# Shaping a nanobody against an AlpA family protein

Let's begin with the surface our binder covers. The target is an AlpA family phage regulatory protein from Janthinobacterium sp. FT68W, and the site spans helices, strands and loops.

Target sequence: MHDTKDHSVLRLPASAKKMGRANSTYWQDVKNGTVPPAIRLGKRSVGWLLAELDAILAARALASRTNTPLDIKLFVSILAGPRLSLKKCNETTEGVENV

Starting nanobody: EVKLVESGGGLVQPGGSLRLSCAASGSLSDFLRMGWYRQTPGKQRDLVADILHDGRTEYGDSVKGRFTISRDNTKNTVYLQMNSLKPEDTAVYYCYGLYINDDEYWGQGTQVTVSS

This is the structural model for those sequences.
């Protein structure tokens, strides 16, 4: 028997705390696309994947420490979404990425 | 204080239509998801339809193709359009909302009766 909840999925208050944000600020980040959309969990709950939040934190930390620009909305869209289309100039089939 | 208030229930003949409304006293944009559940006596509340803040929807199997959930953020209201109603749709319909603090809110319910 499997629990539909596991330790790799966080509800909104825990996700916000992990990101160092108040609930409303975290929610605004979700609406703005700087945090991935929620996933459905069971009948009534939604949540966020811990691994994706970790990746976002790592990307922001790297950009900050190196003073380099980060297109966080693009990063989030690649991280969270199925990206079936490759870059227009590179339409090869598998294993090709153009980030 | 967050409150959900349903309206639009009533008596309708089979094959008829009804539109339920659920008005939220707070901002609708602070709900992670909103939806409708229904309950007949002696049974648990069953999902009818829900909608996430980004528009993704889910429907119970018995209502797919007949019911449509929608939202109007400017009116802080979620709607359930119920078409092709059947006697089996007779139930108390409850509005449901999952708020940003992960608390669940329920309306008081509105009776829908489909009588042949």
């Amino acid at each position: 028997m499997h629990d539909t909840k596991d330790h790799s999925v966080l509800r909104l208050p825990a996700s916000a705390k992990k990101m160092g944000r108040a609930n409303s600020t975290y929610w605004q980040d979700v609406k703005n696309g700087t945090v991935p959309p929620a996933i459905r969990l069971g009948k009534r709950s939604v949540g966020w994947l811990l691994a994706e939040l970790d990746a976002i934190l790592a990307a922001r930390a790297l950009a900050s420490r190196t003073n380099t620009p980060l297109d966080i909305k693009l990063f989030v869209s690649i991280l969270a979404g199925p990206r079936l289309s490759l870059k227009k100039c590179n339409e090869t089939t598998e294993g090709v990425e153009n980030v | 204080e967050v409150k959900l208030v349903e309206s639009g229930g009533g008596l309708v003949q089979p094959g008829g239509s009804l539109r339920l409304s659920c008005a939220a006293s707070g901002s609708l944009s602070d709900f992670l998801r909103m939806g409708w559940y229904r309950q007949t006596p002696g049974k648990q509340r069953d999902l009818v339809a829900d909608i996430l803040h980004d528009g993704r929807t889910e429907y119970g199997d018995s209502v797919k193709g007949r019911f449509t959930i929608s939202r109007d953020n400017t009116k802080n209201t979620v709607y359930l359009q119920m078409n092709s109603l059947k006697p089996e749709d007779t139930a108390v319909y409850y509005c449901y909302g999952l708020y940003i603090n992960d608390d669940e809110y329920w309306g008081q319910g509105t009776q829908v009766t489909v009588s042949s």

The helices present target L12 and W27, while the strands and loops add V46 and the positively charged R11, R40, K43 and R44. Every structure and verdict you will see comes from computer prediction, with no assay behind it.

Numbering is sequential along each chain and follows no antibody scheme. Every swap is in the nanobody, and each mutant is built on and compared with the best design so far, the template.

## 1. S29→G and N101→K

In CDR1, S29 makes a backbone hydrogen bond to target W27. In CDR3, N101 grazes target P13 and N23. The binder with S29→G and N101→K is predicted to be a far weaker hit than the template. It finds no reliable pose. Glycine may loosen the loop, or lysine may suit this basic surface poorly, but we can't separate the two.

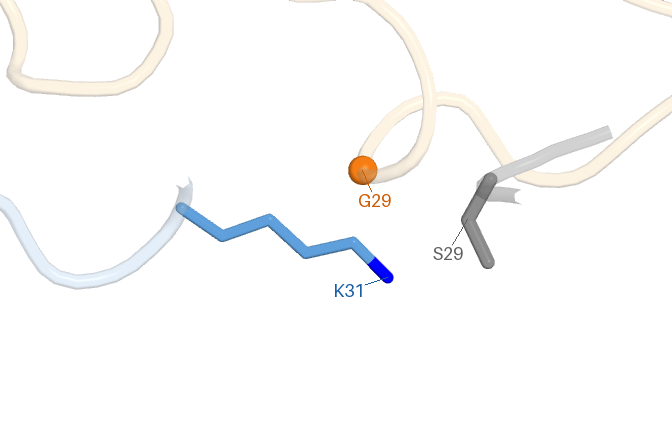
S29→G near target K31, with the old side chain gray, the new one orange and the target blue. Each close-up shows one of several predicted models, with close polar atoms joined by dashes; a bond that most other predictions lack is treated as absent in the text.

## 2. E58→R

E58, in CDR2, lies against target R40 and forms a salt bridge with it. If E58→R is made, binding is likely to be much poorer. No trustworthy complex emerges, plausibly because an attraction becomes a repulsion between two arginines.

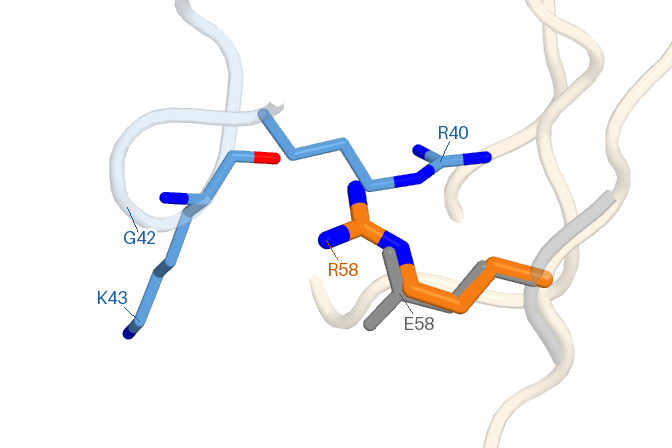
E58→R, overlaid on the template's pose, with target R40, G42 and K43.

## 3. L32→M and E58→R

Now we pair that charge reversal with a swap at CDR1's L32, which nestles against target L12, W27 and V46. The pair is predicted to impair binding severely, and the pose is again uncertain. E58→R does that alone, so we learn little about methionine.

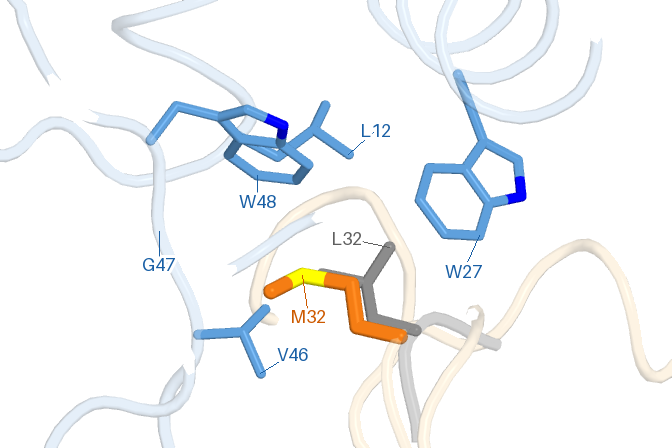
L32→M, overlaid on the template's pose, with target L12, W27 and V46.

## 4. N101→F

Back to N101, with its faint touch on target P13 and N23. Versus the template, the N101→F variant is probably the weaker binder. The model cannot place it with confidence. Perhaps this spot at the edge of the interface accommodates a ring poorly.

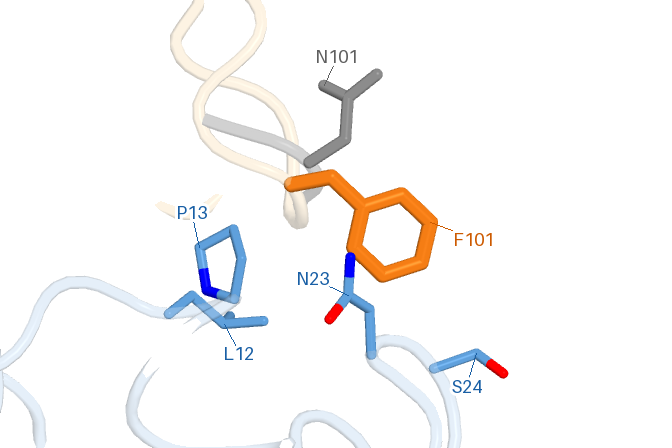
N101→F, overlaid on the template's pose, with target P13, N23 and S24.

## 5. N101→H

Here the same lightly engaged asparagine becomes a smaller, more polar ring. The binder with N101→H is a weaker predicted hit than the template. Histidine does meet target N23 and hydrogen-bond to it. But binder R33 loses its bond to the backbone of target R44, and binder I100 leaves target S24. As with phenylalanine, extra bulk may cost more than it brings.

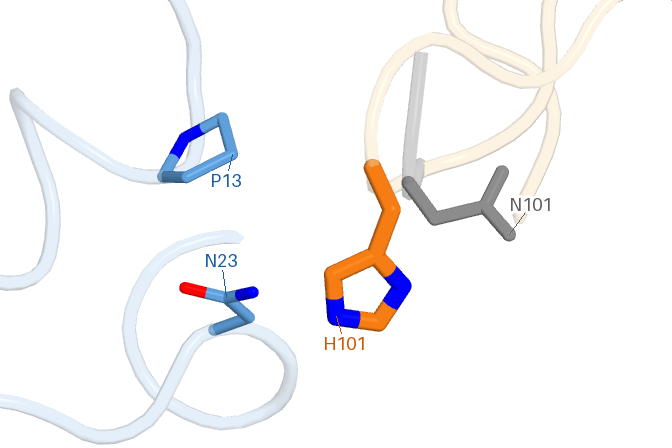
N101→H with target P13 and N23, the template overlaid on the new pose.

## 6. D50→G

D50, in CDR2, makes a second salt bridge to target R40. If we make D50→G, binding is likely to be poorer. No dependable pose is found. Glycine removes the charge and adds flexibility, and either could matter.

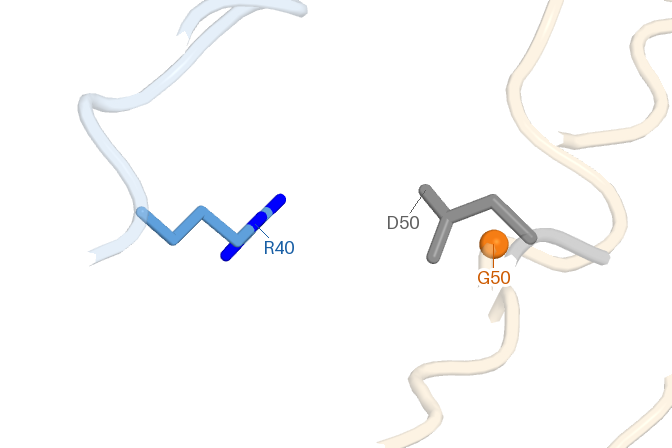
D50→G beside target R40.

## 7. D102→W

In CDR3, D102 rests against target R11 and P13, with a salt bridge to R11. D102→W is expected to impair binding sharply. The model settles on no convincing arrangement, presumably because a bulky neutral ring cannot replace that charge pair.

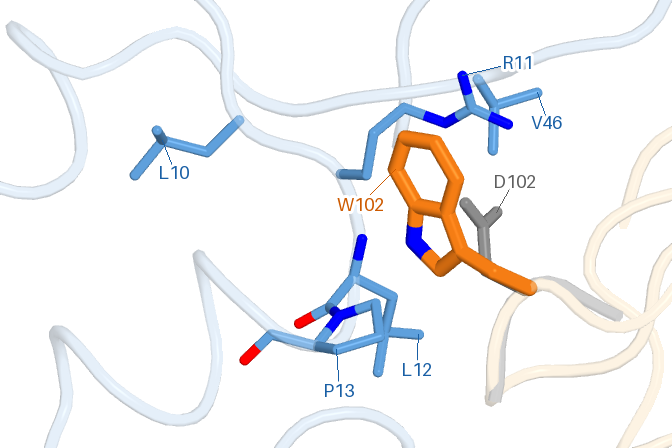
D102→W, overlaid on the template's pose, with target R11, L12 and P13.

## 8. T57→A

T57, in CDR2, only skims target R40. Versus the template, the T57→A variant is probably an equally good binder. Alanine brushes target R40, V96 and N98, while binder R33 gains contact with target R40 and loses its bond to the backbone of target R44. Threonine seems to contribute little, and we keep the template.

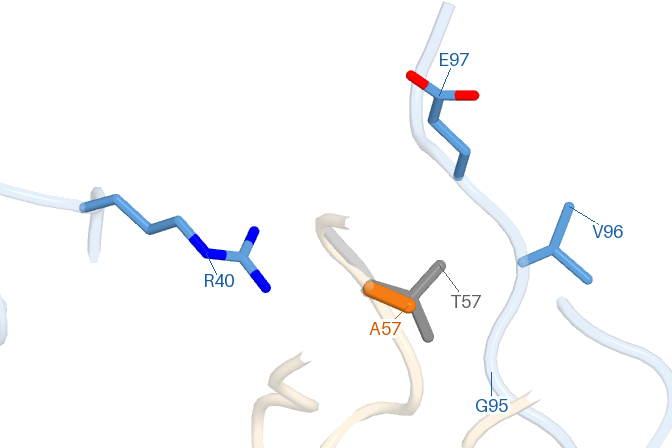
T57→A with target R40 and V96, the template overlaid on the new pose.

## 9. S29→Y

We return to S29 and its backbone bond to target W27. The binder with S29→Y is predicted to be a weaker hit, and its pose is unresolved. Tyrosine could in principle make the same backbone bond, so the known contact doesn't explain this result.

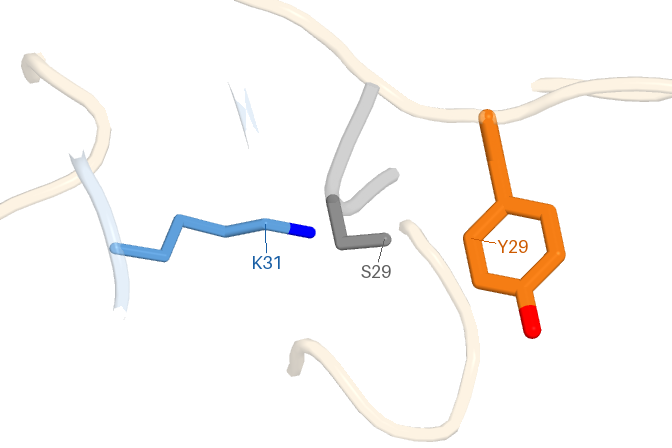
S29→Y, overlaid on the template's pose, near target K31.

## 10. D30→M

Next door in CDR1, D30 is just within reach of target W27 and K31. With D30→M, binding is likely to be poorer. We get no reliable structure, but a negative charge near that lysine may help more than so light a contact suggests.

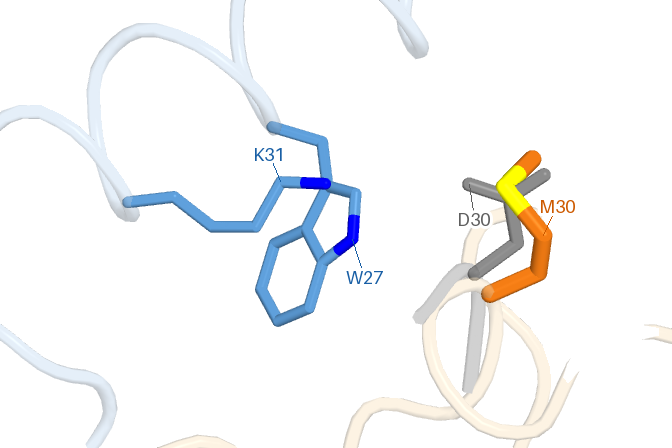
D30→M with target W27 and K31.

## 11. L32→V and I100→Y

L32 sits against target L12, W27 and V46, and CDR3's I100 against target S24 and W27. Together, L32→V and I100→Y are predicted to improve binding. Valine keeps target W27 and V46 but gives up L12, while tyrosine spans target L12, N23, S24 and W27. Binder D30 also gains a salt bridge to target K31, and binder R33 settles against target R40. The two loops may share this patch better, though neither swap earns the credit alone. This becomes our template.

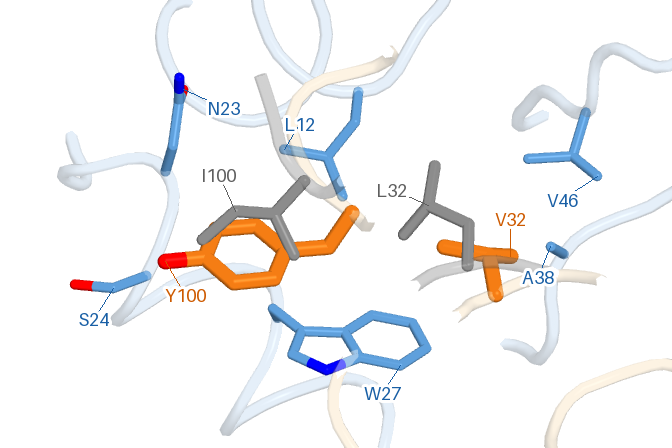
L32→V and I100→Y with target L12, N23, S24, W27 and V46.

## 12. R56→D

R56, in CDR2, hydrogen-bonds to the backbone of target A38, and its own backbone bonds to target R40. Versus the template, the R56→D variant probably binds about as well. Aspartate keeps the backbone bond to R40 and adds a salt bridge there, but loses A38. That looks like an even trade, and R56 stays.

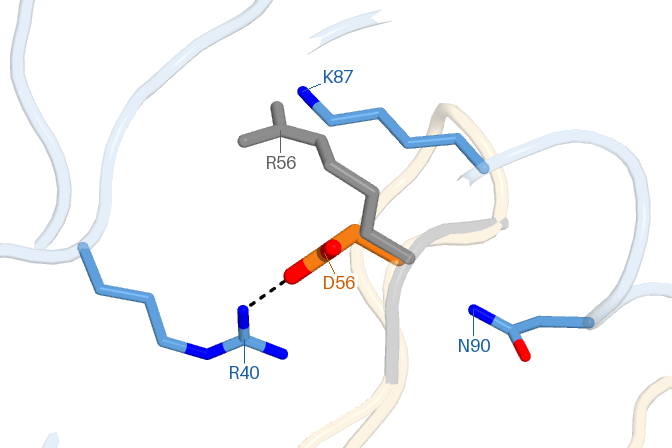
R56→D with target R40, K87 and N90, the template overlaid on the new pose.

## 13. R33→L

CDR1's R33 now touches target R40, R44 and V46 and hydrogen-bonds to the backbone of target R44 and S45. Its positive charge lies close to that of target R40. The binder with R33→L is a stronger predicted hit than the template.

Yet leucine only grazes target R40. Binder H53 also loses target P37 and A38, and binder R56 its bond to target R40, although binder S29 gains a hydrogen bond to target K31. Relief from charge repulsion likely outweighs the losses. We carry L33 forward.

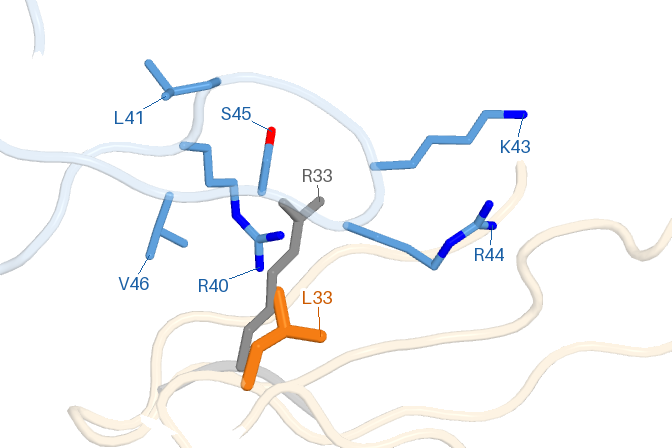
R33→L with target R40, R44, S45 and V46.

## 14. Y100→I

Y100 covers target L12, N23, S24 and W27. If we restore isoleucine with Y100→I, binding is likely to be comparable. Isoleucine reaches the same four residues. Binder D102 gains contact with target P13, and binder D30 loses its salt bridge to target K31. So the ring appears dispensable in this background, though the template keeps it.

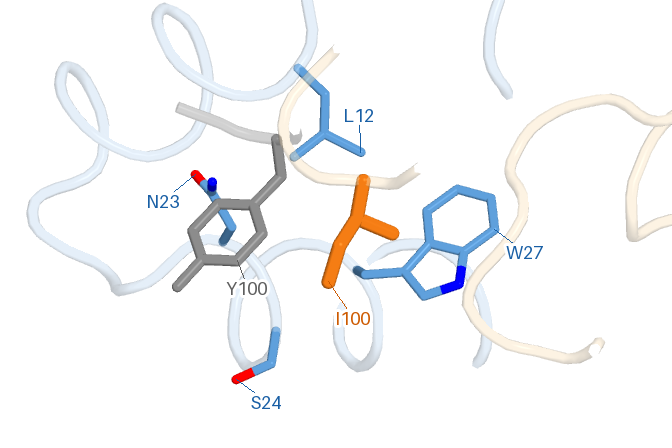
Y100→I with target L12, N23, S24 and W27.

## 15. L98→Y and Y100→V

In CDR3, L98 lightly touches target R44, S45 and V46, while Y100 covers the same patch as before. L98→Y with Y100→V is predicted to impair binding greatly. Y98 meets target R11 and V46, and V100 holds target L12 and W27 but drops N23 and S24. Despite a few gains elsewhere, binder E104 loses its salt bridge to target R44. Tyrosine may displace the loop, or valine may be too short; either could be responsible.

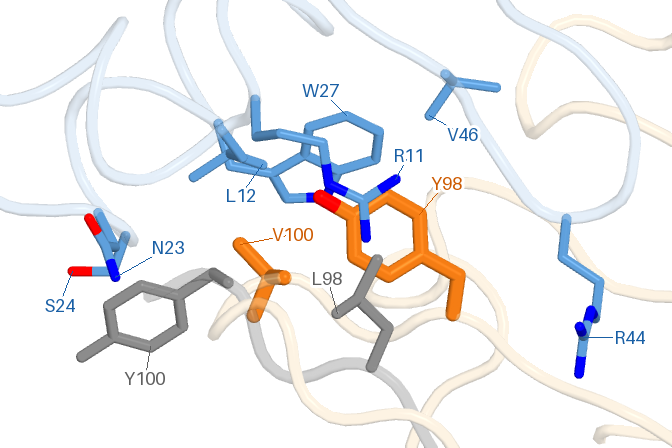
L98→Y and Y100→V with target R11, L12, W27, R44 and V46.

## 16. V32→P

V32 leans on target W27 and V46. Versus the template, the V32→P variant is probably the stronger binder. Proline keeps only W27, but binder R56 regains its backbone bond to target R40, and binder D102 meets target P13. Proline restricts the backbone, so it may hold CDR1 in a favorable shape. We adopt this mutant as the template.

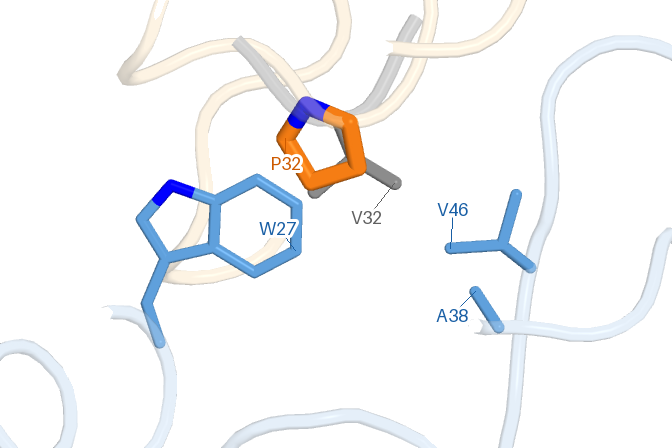
V32→P with target W27, A38 and V46.

## 17. L52→I

L52, in CDR2, lies against target R40. The binder with L52→I is predicted to be a comparable hit. Isoleucine keeps that contact. Binder H53 picks up target P37 and a bond to the backbone of target A38, while binder R56 loses its bond to target R40. Either isomer seems to serve, and L52 stays.

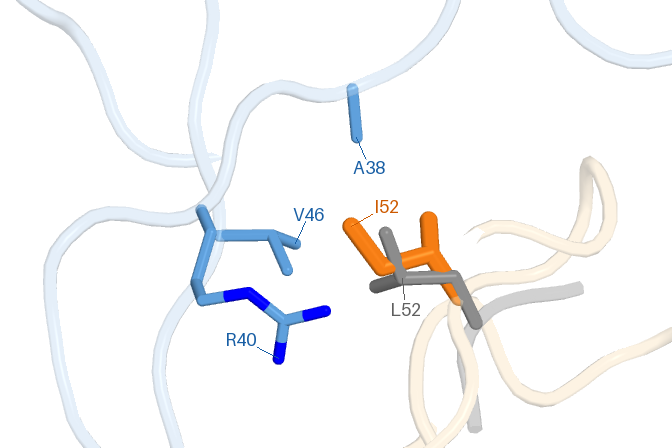
L52→I with target A38, R40 and V46.

## What this target wants

The best design comes from mutant 16 and differs from the start by L32→P, R33→L and I100→Y. Its modelled interface is confident, and its predicted binding is far better than the starting nanobody's.

Final nanobody: EVKLVESGGGLVQPGGSLRLSCAASGSLSDFPLMGWYRQTPGKQRDLVADILHDGRTEYGDSVKGRFTISRDNTKNTVYLQMNSLKPEDTAVYYCYGLYYNDDEYWGQGTQVTVSS

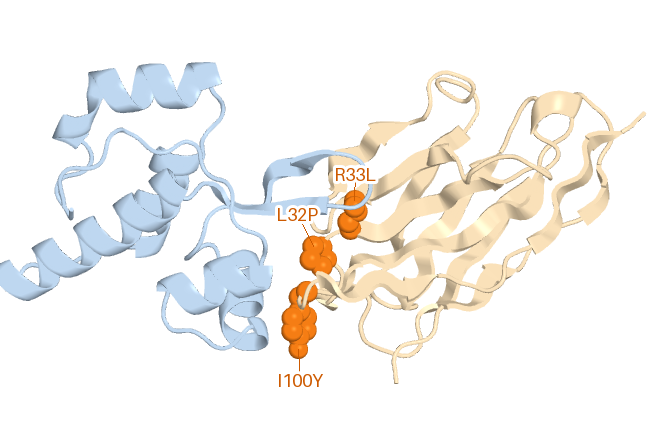
The final complex, with the target pale blue, the binder pale orange and the changed side chains as orange spheres.

The predictions favor acidic partners for the target's positive charges: binder D50 and E58 for R40, D102 for R11, and D30 for K31. Binder E104 pairs with target R44, though it is never swapped. At binder position 33, amid the target's arginines, neutral leucine is preferred to arginine even at the cost of hydrogen bonds.

Around target W27, they favor a compact proline at binder position 32 and a substantial hydrophobic side chain, tyrosine or isoleucine, at 100. Binder Y37, Y96 and W106 lie against target R44, with their roles untested. Positions 52, 56 and 57 each tolerate the one alternative tried.

What the predictions discourage is removing the established acids, placing positive charge at binder position 33 or 58, putting rings at 29 or 101, and combining Y98 with V100. On this surface, matching charge and shape appears to matter more than simply adding contacts.